The surface this nanobody covers, on a barstar (barnase inhibitor) domain-containing protein from Actinomycetes, is built from helices, loops and a few strand residues. The helices offer mostly small or aliphatic side chains, while the loops are rich in aspartate. All structures and binding effects described here are predicted by computation, and none has been measured in a laboratory.

Target sequence: MPFPRPPIRSELPWLTSGPLWRIHVDGQEELDAFLHRWDYERVILEGSRMTTRASAHAHLHEVFDLAAWAGPNWDAFNDAFGHWVTQHDGIRLAVIWRDLDIAAAAAPASTAEMVWGLLECKVGDMPTLNPRNTAEITMDLFVVGDGDDFDRPT

Starting nanobody: EVQLLESGGGEVQPGGSLRLSCAASGFTFSSSILSWYRQAPGKQREWVSVISPSGATYYAESVKGRFTISRDNAKNTLYLQMSSLRAEDTAVYYCTSSTKKGGSLFGYDQYWGQGTLVTVKP

Here is the predicted structure of the unmutated complex.
Amino acid sequence: MPFPRPPIRSELPWLTSGPLWRIHVDGQEELDAFLHRWDYERVILEGSRMTTRASAHAHLHEVFDLAAWAGPNWDAFNDAFGHWVTQHDGIRLAVIWRDLDIAAAAAPASTAEMVWGLLECKVGDMPTLNPRNTAEITMDLFVVGDGDDFDRPT
Amino acid sequence: EVQLLESGGGEVQPGGSLRLSCAASGFTFSSSILSWYRQAPGKQREWVSVISPSGATYYAESVKGRFTISRDNAKNTLYLQMSSLRAEDTAVYYCTSSTKKGGSLFGYDQYWGQGTLVTVKP
């Protein structure tokens, strides 16, 4: 059986509906505590390094240690990530995008594209990899920012 | 109507310093994300630095430790203090503002100045 998804909204009731979890910087401590309680592995994306389409893809490949295997584009990432999943079977993965508001302000179209691409990986129905992959992970995407578009603890 | 007017560019020797200014009007300056970009002759435009409404600052690796971005919300002015200038810093520098529009996480109106030329002599 796949790992059960933690009841995120029950644990962090100040969040709106997923699957994209928008965390105000004021909520980072509560997020960290939740991720610790549920034994999440963490991958950190630094939005301040993701201000162009090219730099965003380069950073994504860097944090998953994929830079030597694939070029900085979505097709390359999807192939490499499928391989990465087989080496990390049985984990809960939190992808935490810090300073997403900075990336979005600088490159809104490419930031939206990458959010959508990461959410598609979470669903696990990518055309190239999902149905034949026997490795199982739970992946959740948290985006962090400073402003009214991000949910904060009451 | 939105205006962003850069100034402070000019010629400087290697190792020298310049302070760029960007006078802004026609939008809510204090709530905007403000940036500097630059474009060298024959090159693609590149991001240099950004400052958030709360004052958090970020820099391209090529300028860290040499450039300082700041904002004065009372004067609606963005600054870039450049020091230890190098020949590769020669470019037209652009002031930009990204102002949140509506409820979309990605909904920003982005405005650009006309640019100010910085030339670092060989």
């Amino acid at each position: 059986m796949p790992f059960p998804r933690p009841p995120i909204r029950s644990e962090l009731p100040w969040l709106t509906s997923g699957p994209l979890w928008r965390i105000h910087v004021d909520g980072q401590e509560e997020l960290d505590a939740f991720l610790h309680r549920w034994d999440y592995e963490r991958v950190i994306l630094e939005g301040s390094r993701m201000t162009t389409r090219a730099s965003a893809h380069a950073h994504l490949h860097e944090v998953f240690d994929l830079a030597a295997w694939a070029g900085p584009n979505w097709d390359a990432f999807n192939d490499a990530f499928g391989h990465w999943v087989t080496q990390h079977d049985g984990i809960r993965l939190a992808v935490i995008w810090r300073d997403l508001d900075i990336a979005a302000a600088a490159a809104p179209a490419s930031t939206a594209e990458m959010v959508w691409g990461l959410l598609e990986c979470k669903v696990g129905d990518m055309p190239t990899l999902n149905p034949r992959n026997t490795a199982e992970i739970t992946m959740d995407l948290f985006v962090v920012g400073d402003g009214d578009d991000f949910d904060r603890p009451t | 109507e939105v205006q962003l007017l850069e100034s402070g560019g000019g010629e400087v020797q290697p190792g020298g310093s310049l302070r760029l200014s960007c006078a802004a009007s026609g939008f809510t300056f204090s709530s905007s994300i403000l940036s500097w970009y630059r474009q060298a002759p024959g090159k693609q435009r590149e991001w240099v630095s950004v400052i958030s409404p709360s004052g958090a600052t970020y820099y391209a690796e090529s300028v860290k430790g040499r450039f300082t971005i700041s904002r004065d919300n009372a004067k609606n002015t963005l600054y870039l203090q450049m020091s230890s200038l190098r020949a590769e810093d020669t470019a037209v520098y652009y002031c930009t503002s990204s102002t949140k529009k509506g409820g979309s996480l990605f909904g920003y109106d982005q405005y650009w100045g006309q640019g100010t030329l910085v030339t670092v002599k060989p």

Residues are numbered sequentially along each chain, without an antibody numbering scheme. At the outset, the binder's CDR2 loop lies against target Ser48, Asp99, Ile102 and Asp146, and CDR1 touches Ala105. CDR3 covers the helical surface from Ala104 to Val115 and reaches Asp149 and Phe150. Each candidate is made from the incumbent, the best design so far, and compared with it.

## Candidate 1: Q110L

Gln110, in the binder's CDR3, only grazes target Ala105 and Ala106. With leucine in its place, the modelled interaction gets weaker, and the starting design stays. The candidate cannot be placed reliably on the target, so contacts offer no explanation.

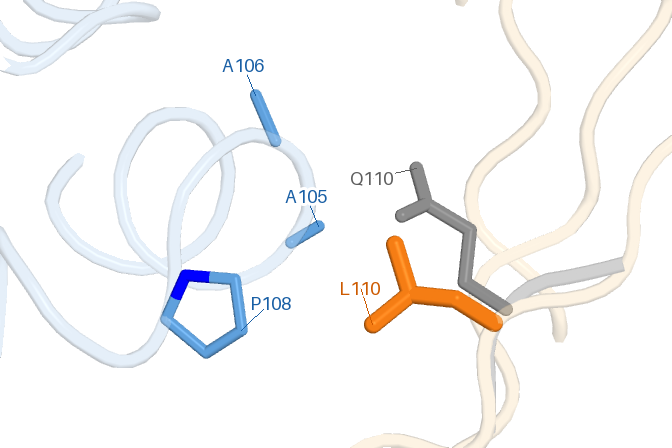
Q110L beside target Ala105, Ala106 and Pro108, with the old side chain in gray, the new one in orange and target residues in blue. Throughout, dashed lines are the polar contacts of just the one model drawn; the text follows the consensus of the predictions, so the two can differ.

## Candidate 2: A56R/G103D

Binder Ala56 in CDR2 has no lasting contact with the target, and Gly103 in CDR3 just brushes target Asp149. When they become arginine and aspartate, the modelled interaction gets much stronger, and this candidate becomes the incumbent.

Arg56 forms salt bridges with target Asp99, Asp101 and Asp146, while Asp103 remains marginal. Nearby, binder Ser52 and Ser54 gain contacts with Asp146, and binder Ile33 settles against Asp101. A positive charge amid clustered carboxylates is a plausible source of the gain, though this candidate cannot separate the two swaps.

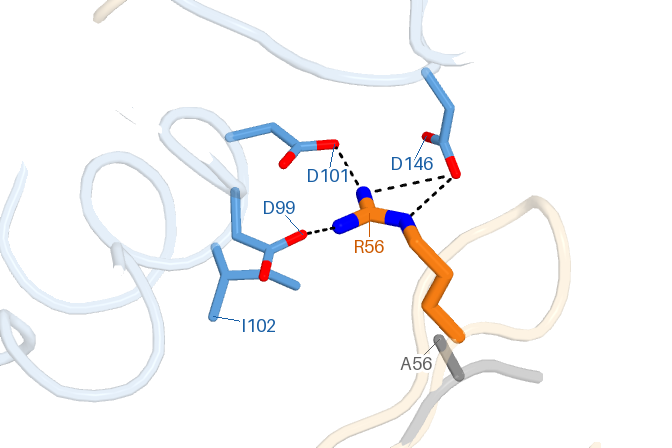
A56R with target Asp99, Asp101, Ile102 and Asp146.

## Candidate 3: Y108W

Tyr108 in CDR3 rests on target Ala104 and Ala105. Swapping it for tryptophan leaves the modelled interaction about as strong as before, and tyrosine is kept. The indole covers the same alanines, whose methyl groups probably have little more surface to offer a larger ring.

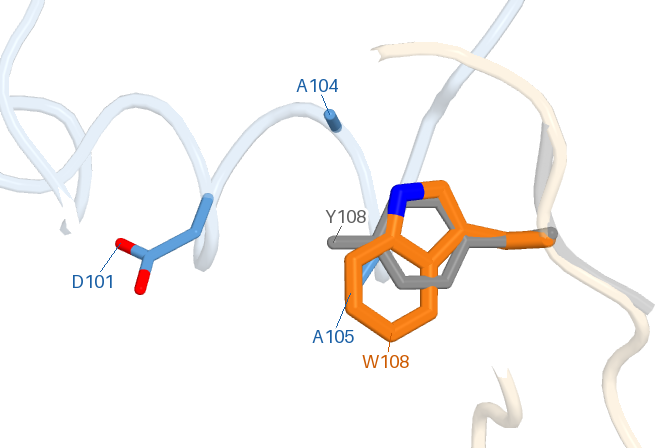
Y108W with target Asp101, Ala104 and Ala105.

## Candidate 4: K100H/Y108L

In CDR3, Lys100 forms a salt bridge with target Asp149, and Tyr108 covers target Ala104 and Ala105. With histidine and leucine at these positions, the modelled interaction gets weaker, and neither swap is kept.

His100 touches Asp149 and makes a backbone hydrogen bond to it, but the salt bridge is gone, and Leu108 finds no steady partner. The binder shifts, its Ser98 leaving target Ala105 as its Ser31 reaches target Asp148. The lost charge pair, the lost ring or both could be responsible.

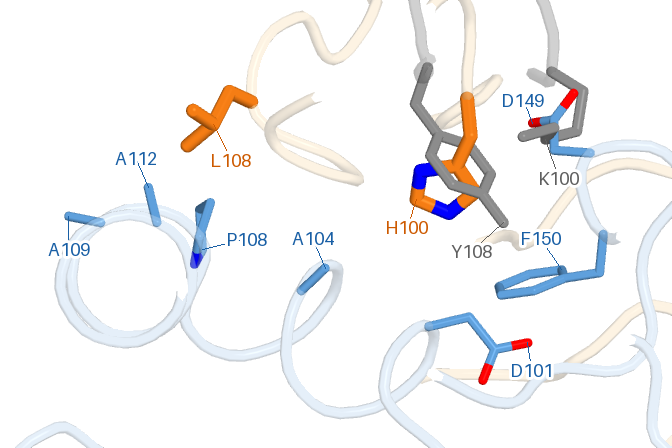
K100H/Y108L, with the old binder laid onto the new pose, near target residues including Ala104, Pro108, Asp149 and Phe150.

## Candidate 5: R56T

Threonine replaces binder Arg56, which bridges target Asp99, Asp101 and Asp146. The modelled interaction weakens, so arginine stays. Short and uncharged, Thr56 makes no persistent contact. Since binder Asp103 is still present, the comparison shows that the arginine contributes in its own right.

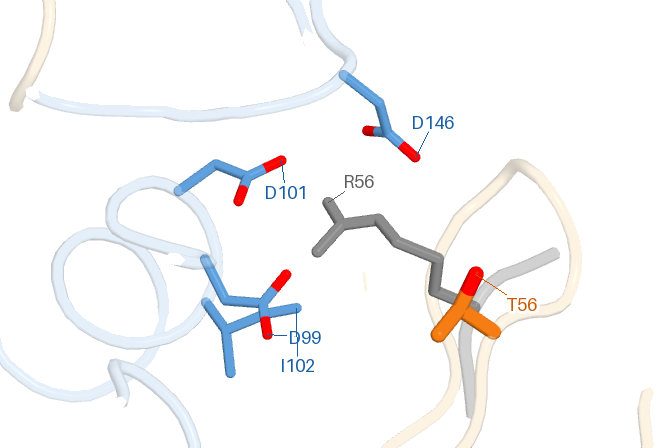
R56T with target Asp99, Asp101, Ile102 and Asp146.

## Candidate 6: I33W

Ile33 in CDR1 sits against target Asp101, Ile102 and Ala105. Tryptophan here makes the modelled interaction weaker and is dropped.

The indole touches the same residues, and some contacts appear elsewhere, but binder Val50 loses target Ile102 and binder Ser52 loses its hydrogen bond to Asp146. The added bulk seems to disturb the seating of neighboring CDR2.

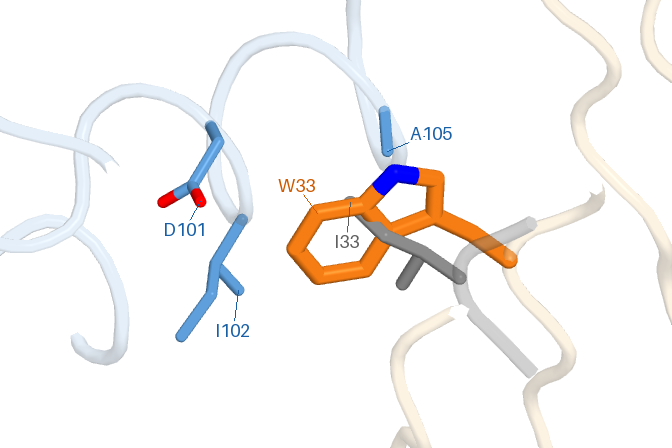
I33W with target Asp101, Ile102 and Ala105.

## Candidate 7: P53V

Pro53 in CDR2 makes only glancing contact with target Asp146. The swap to valine strengthens the modelled interaction and is carried forward. Val53 is just as lightly engaged, so the contacts do not explain the gain. Removing the proline ring frees a backbone NH and relaxes the chain's geometry, which may help the loop lie beside Asp146.

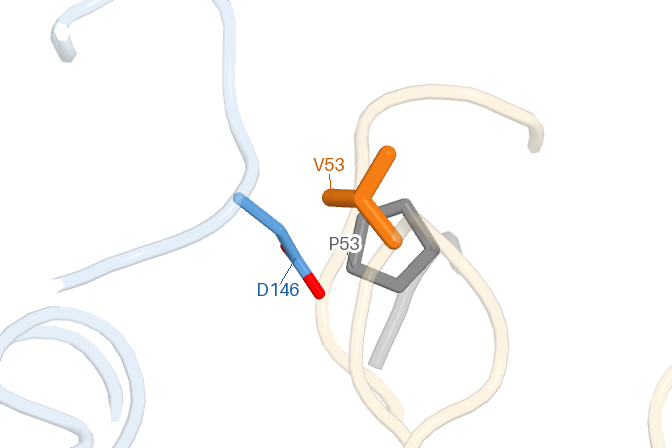
P53V with target Asp146.

## Candidate 8: Y58H

Tyr58 in CDR2 lies against target Ser48, Asp99 and Ile102 and hydrogen-bonds to Asp99. With histidine, the modelled interaction gets stronger, giving a new incumbent.

His58 keeps the hydrogen bond and the packing against Ser48 and Asp99 but gives up Ile102, while binder Phe106 picks up target Pro108. A smaller polar ring may fit better beside a serine and an aspartate.

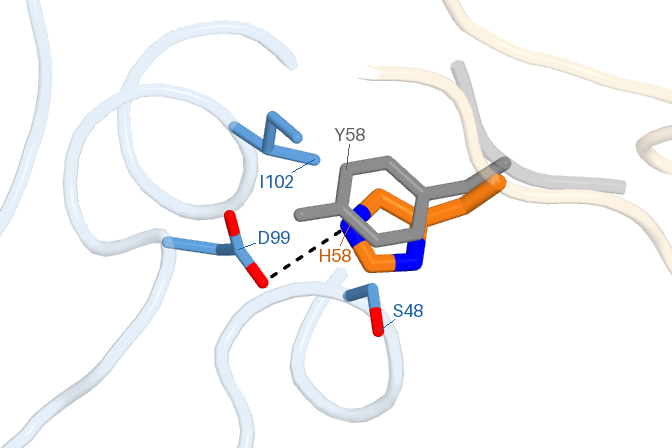
Y58H with target Ser48, Asp99 and Ile102.

## Candidate 9: Y108W

Binder Tyr108, still on target Ala104 and Ala105, again becomes tryptophan, now alongside Val53 and His58. The modelled interaction is essentially unchanged, and the incumbent stands.

Trp108 covers the same alanines. A backbone hydrogen bond that binder Val53 makes to target Asp146 in the incumbent is lost, as is the contact of Phe106 with target Pro108. In neither background does the larger ring bring a net benefit.

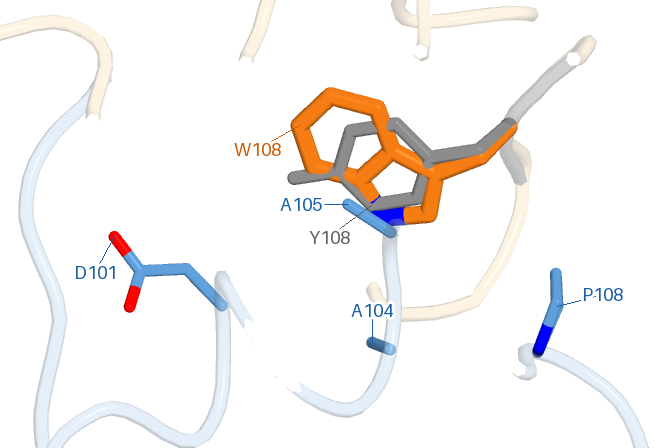
Y108W with target Asp101, Ala104, Ala105 and Pro108.

## Candidate 10: R56N

In the incumbent, Arg56 leans on target Val25 as well as pairing with Asp99, Asp101 and Asp146. Asparagine gives a weaker modelled interaction and is set aside. Asn56 only skims Asp146. Its amide can donate hydrogen bonds, but it apparently lacks the reach and charge that this acidic cluster rewards.

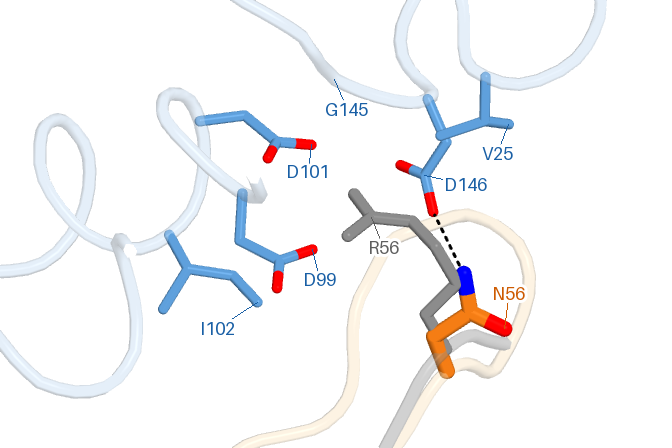
R56N with target Val25, Asp99, Asp101 and Asp146.

## Candidate 11: S98M

Ser98 in CDR3 touches target Ala105 and hydrogen-bonds to its backbone. When methionine takes its place, the modelled interaction gets much weaker, and serine is retained.

Met98 still touches Ala105, but the hydrogen bond disappears and the binder moves on the target. A small hydroxyl probably suits this close approach to the main chain, where a long side chain with no donor is hard to accommodate.

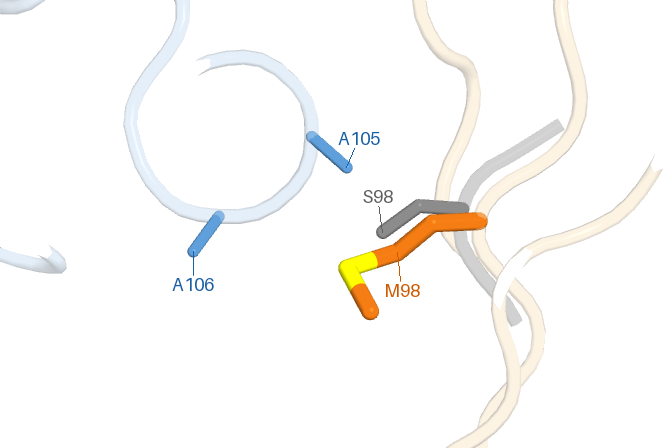
S98M with target Ala105 and Ala106.

## Candidate 12: V53I

Binder Val53 has a backbone hydrogen bond to target Asp146. Lengthening it to isoleucine makes no clear difference to the modelled interaction, so valine remains.

Ile53 lies against target Asp146 and Gly147, and binder His58 gains a hydrogen bond to target Ser48. However, binder positions 53 and 54 lose their backbone bonds to Asp146, and the gains and losses may cancel.

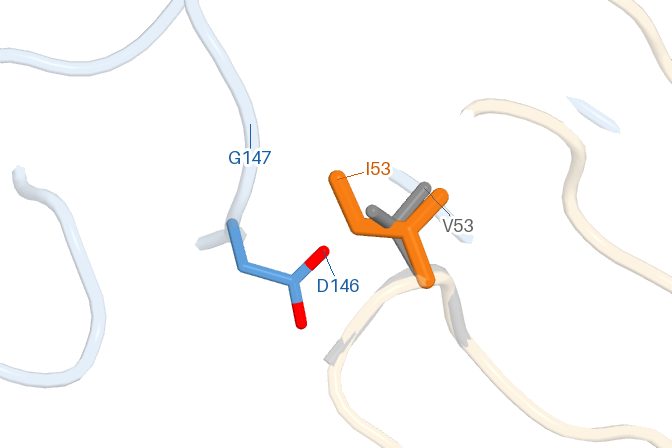
V53I with target Asp146 and Gly147.

## Candidate 13: R56K

Lysine replaces binder Arg56, the partner of target Val25, Asp99, Asp101 and Asp146. The modelled interaction becomes far weaker, and the incumbent holds.

Lys56 pairs only with Asp99, and binder His58 loses its packing against that residue. Positive charge alone is evidently insufficient. Arginine's broad, flat guanidinium can span separate carboxylates, which lysine's compact ammonium group seems unable to do here. The contacts do not explain why lysine costs more than the neutral swaps.

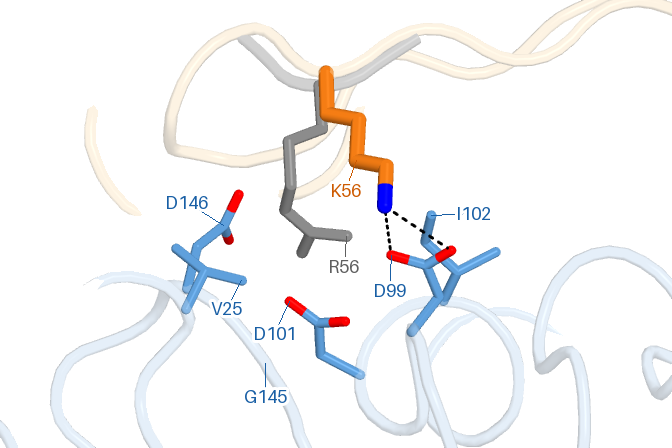
R56K with target Val25, Asp99, Asp101 and Asp146.

## Candidate 14: R56Y

The same binder arginine, lying between target Val25 and the aspartate cluster, now becomes tyrosine. The modelled interaction gets weaker, and the swap is discarded. Tyr56 is long enough to touch Val25 and Asp146 but forms no salt bridges, suggesting that filling the space cannot replace arginine's charged network.

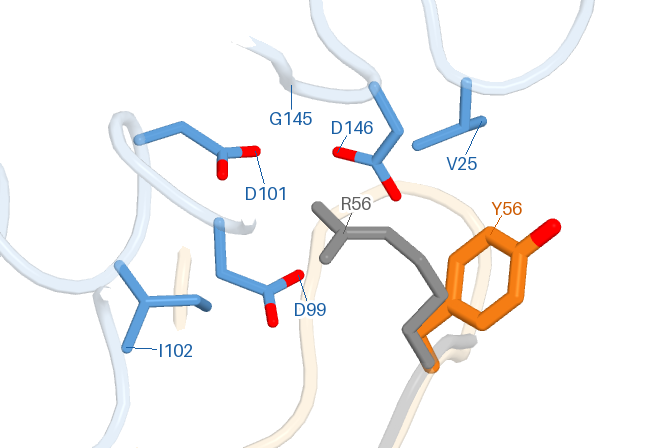
R56Y with target Val25, Asp99, Asp101 and Asp146.

## Candidate 15: F106Q

Phe106 in CDR3 covers a helical patch of target Pro108, Thr111, Ala112 and Val115. With glutamine, the modelled interaction stays about level, and phenylalanine is kept.

Gln106 has no stable contact, and binder Leu105 loses some packing. Meanwhile, binder Lys100 switches its salt bridge from target Asp149 to Asp148, and binder Asp103 pairs with target Arg22. These polar contacts may compensate for the lost nonpolar ones.

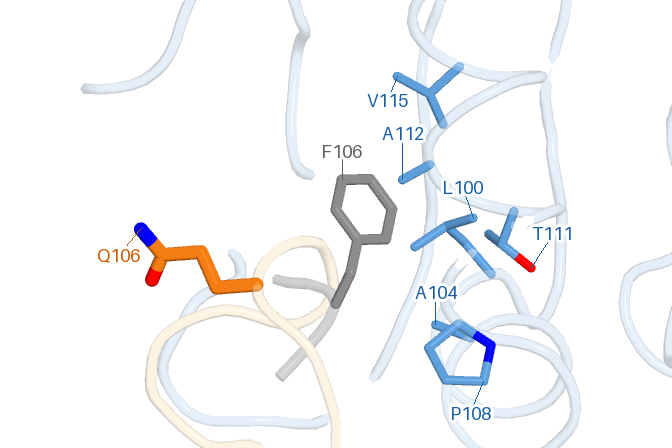
F106Q with target Pro108, Thr111, Ala112 and Val115.

## Candidate 16: S52R

Ser52 in CDR2 hydrogen-bonds to target Asp146. An arginine here weakens the modelled interaction and is not carried forward.

Arg52 forms salt bridges with target Asp99 and Asp101 and touches Ile102 and Asp146, but binder Val53 and Ser54 lose their backbone bonds to Asp146. The new charge probably adds little where Arg56 already serves, while its bulk loosens the loop's hold.

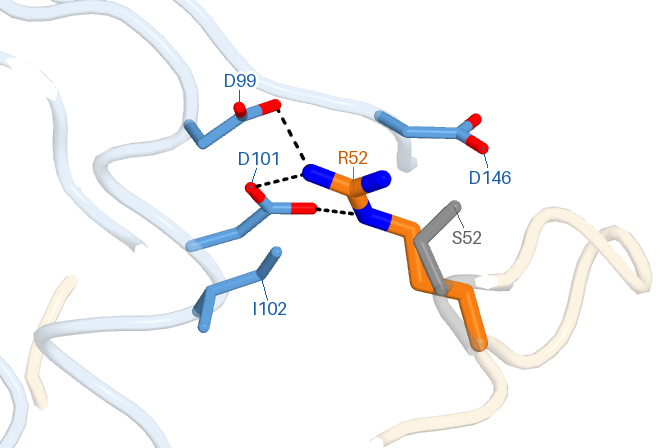
S52R with target Asp99, Asp101, Ile102 and Asp146.

## Candidate 17: S54G

Ser54 in CDR2 rests on target Asp146 and hydrogen-bonds to it through both side chain and backbone. On the swap to glycine, the modelled interaction gets stronger, and the candidate takes over as incumbent.

Gly54 keeps only the backbone bond, while binder Val53 gains contact with target Gly147. Glycine's conformational freedom may let the turn sit closer, outweighing the lost hydroxyl.

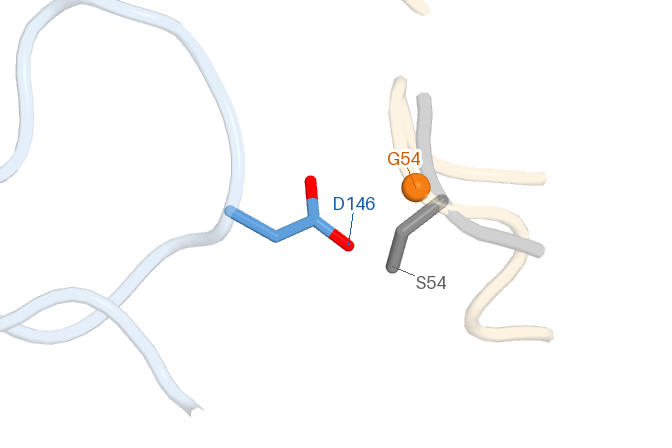
S54G with target Asp146.

## What the target wants from a binder

The best design overall is candidate 17, which carries P53V/S54G/A56R/Y58H/G103D. Its modelled interaction is much stronger than that of the starting nanobody, and its interface is predicted with confidence.

Final sequence: EVQLLESGGGEVQPGGSLRLSCAASGFTFSSSILSWYRQAPGKQREWVSVISVGGRTHYAESVKGRFTISRDNAKNTLYLQMSSLRAEDTAVYYCTSSTKKGDSLFGYDQYWGQGTLVTVKP

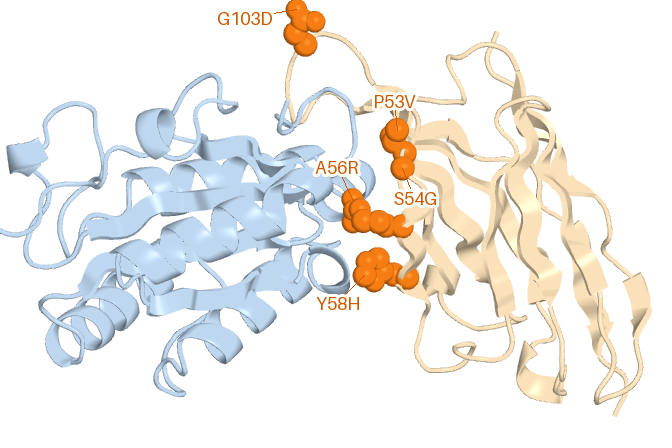
The whole final complex, with the target in pale blue, the binder in pale orange and side chains that differ from the start as orange spheres.

The predictions most clearly favor arginine at binder position 56, joining target Asp99, Asp101 and Asp146. Around it they favor a compact CDR2, with serine at 52, valine or isoleucine at 53 and glycine at 54 fitted against Asp146, and histidine at 58 beside Asp99.

Over target Ala104 and Ala105, the favored binder has a medium aliphatic side chain at 33, a small hydrogen-bond donor at 98 and an aromatic ring at 108, where tyrosine and tryptophan do about equally well. Binder Lys100 and Leu105 cover the region around target Asp149, although their individual contributions, like that of binder Asp103, are untested. Position 106 tolerates glutamine as well as phenylalanine.

The predictions argue against replacing binder Arg56, even with lysine, and against bulky side chains at 33, 52 or 98. They also disfavor leucine at 110 and the joint loss of Lys100 and Tyr108. Overall, they favor a well-placed arginine whose neighbors are small enough to let the loops lie close to the target.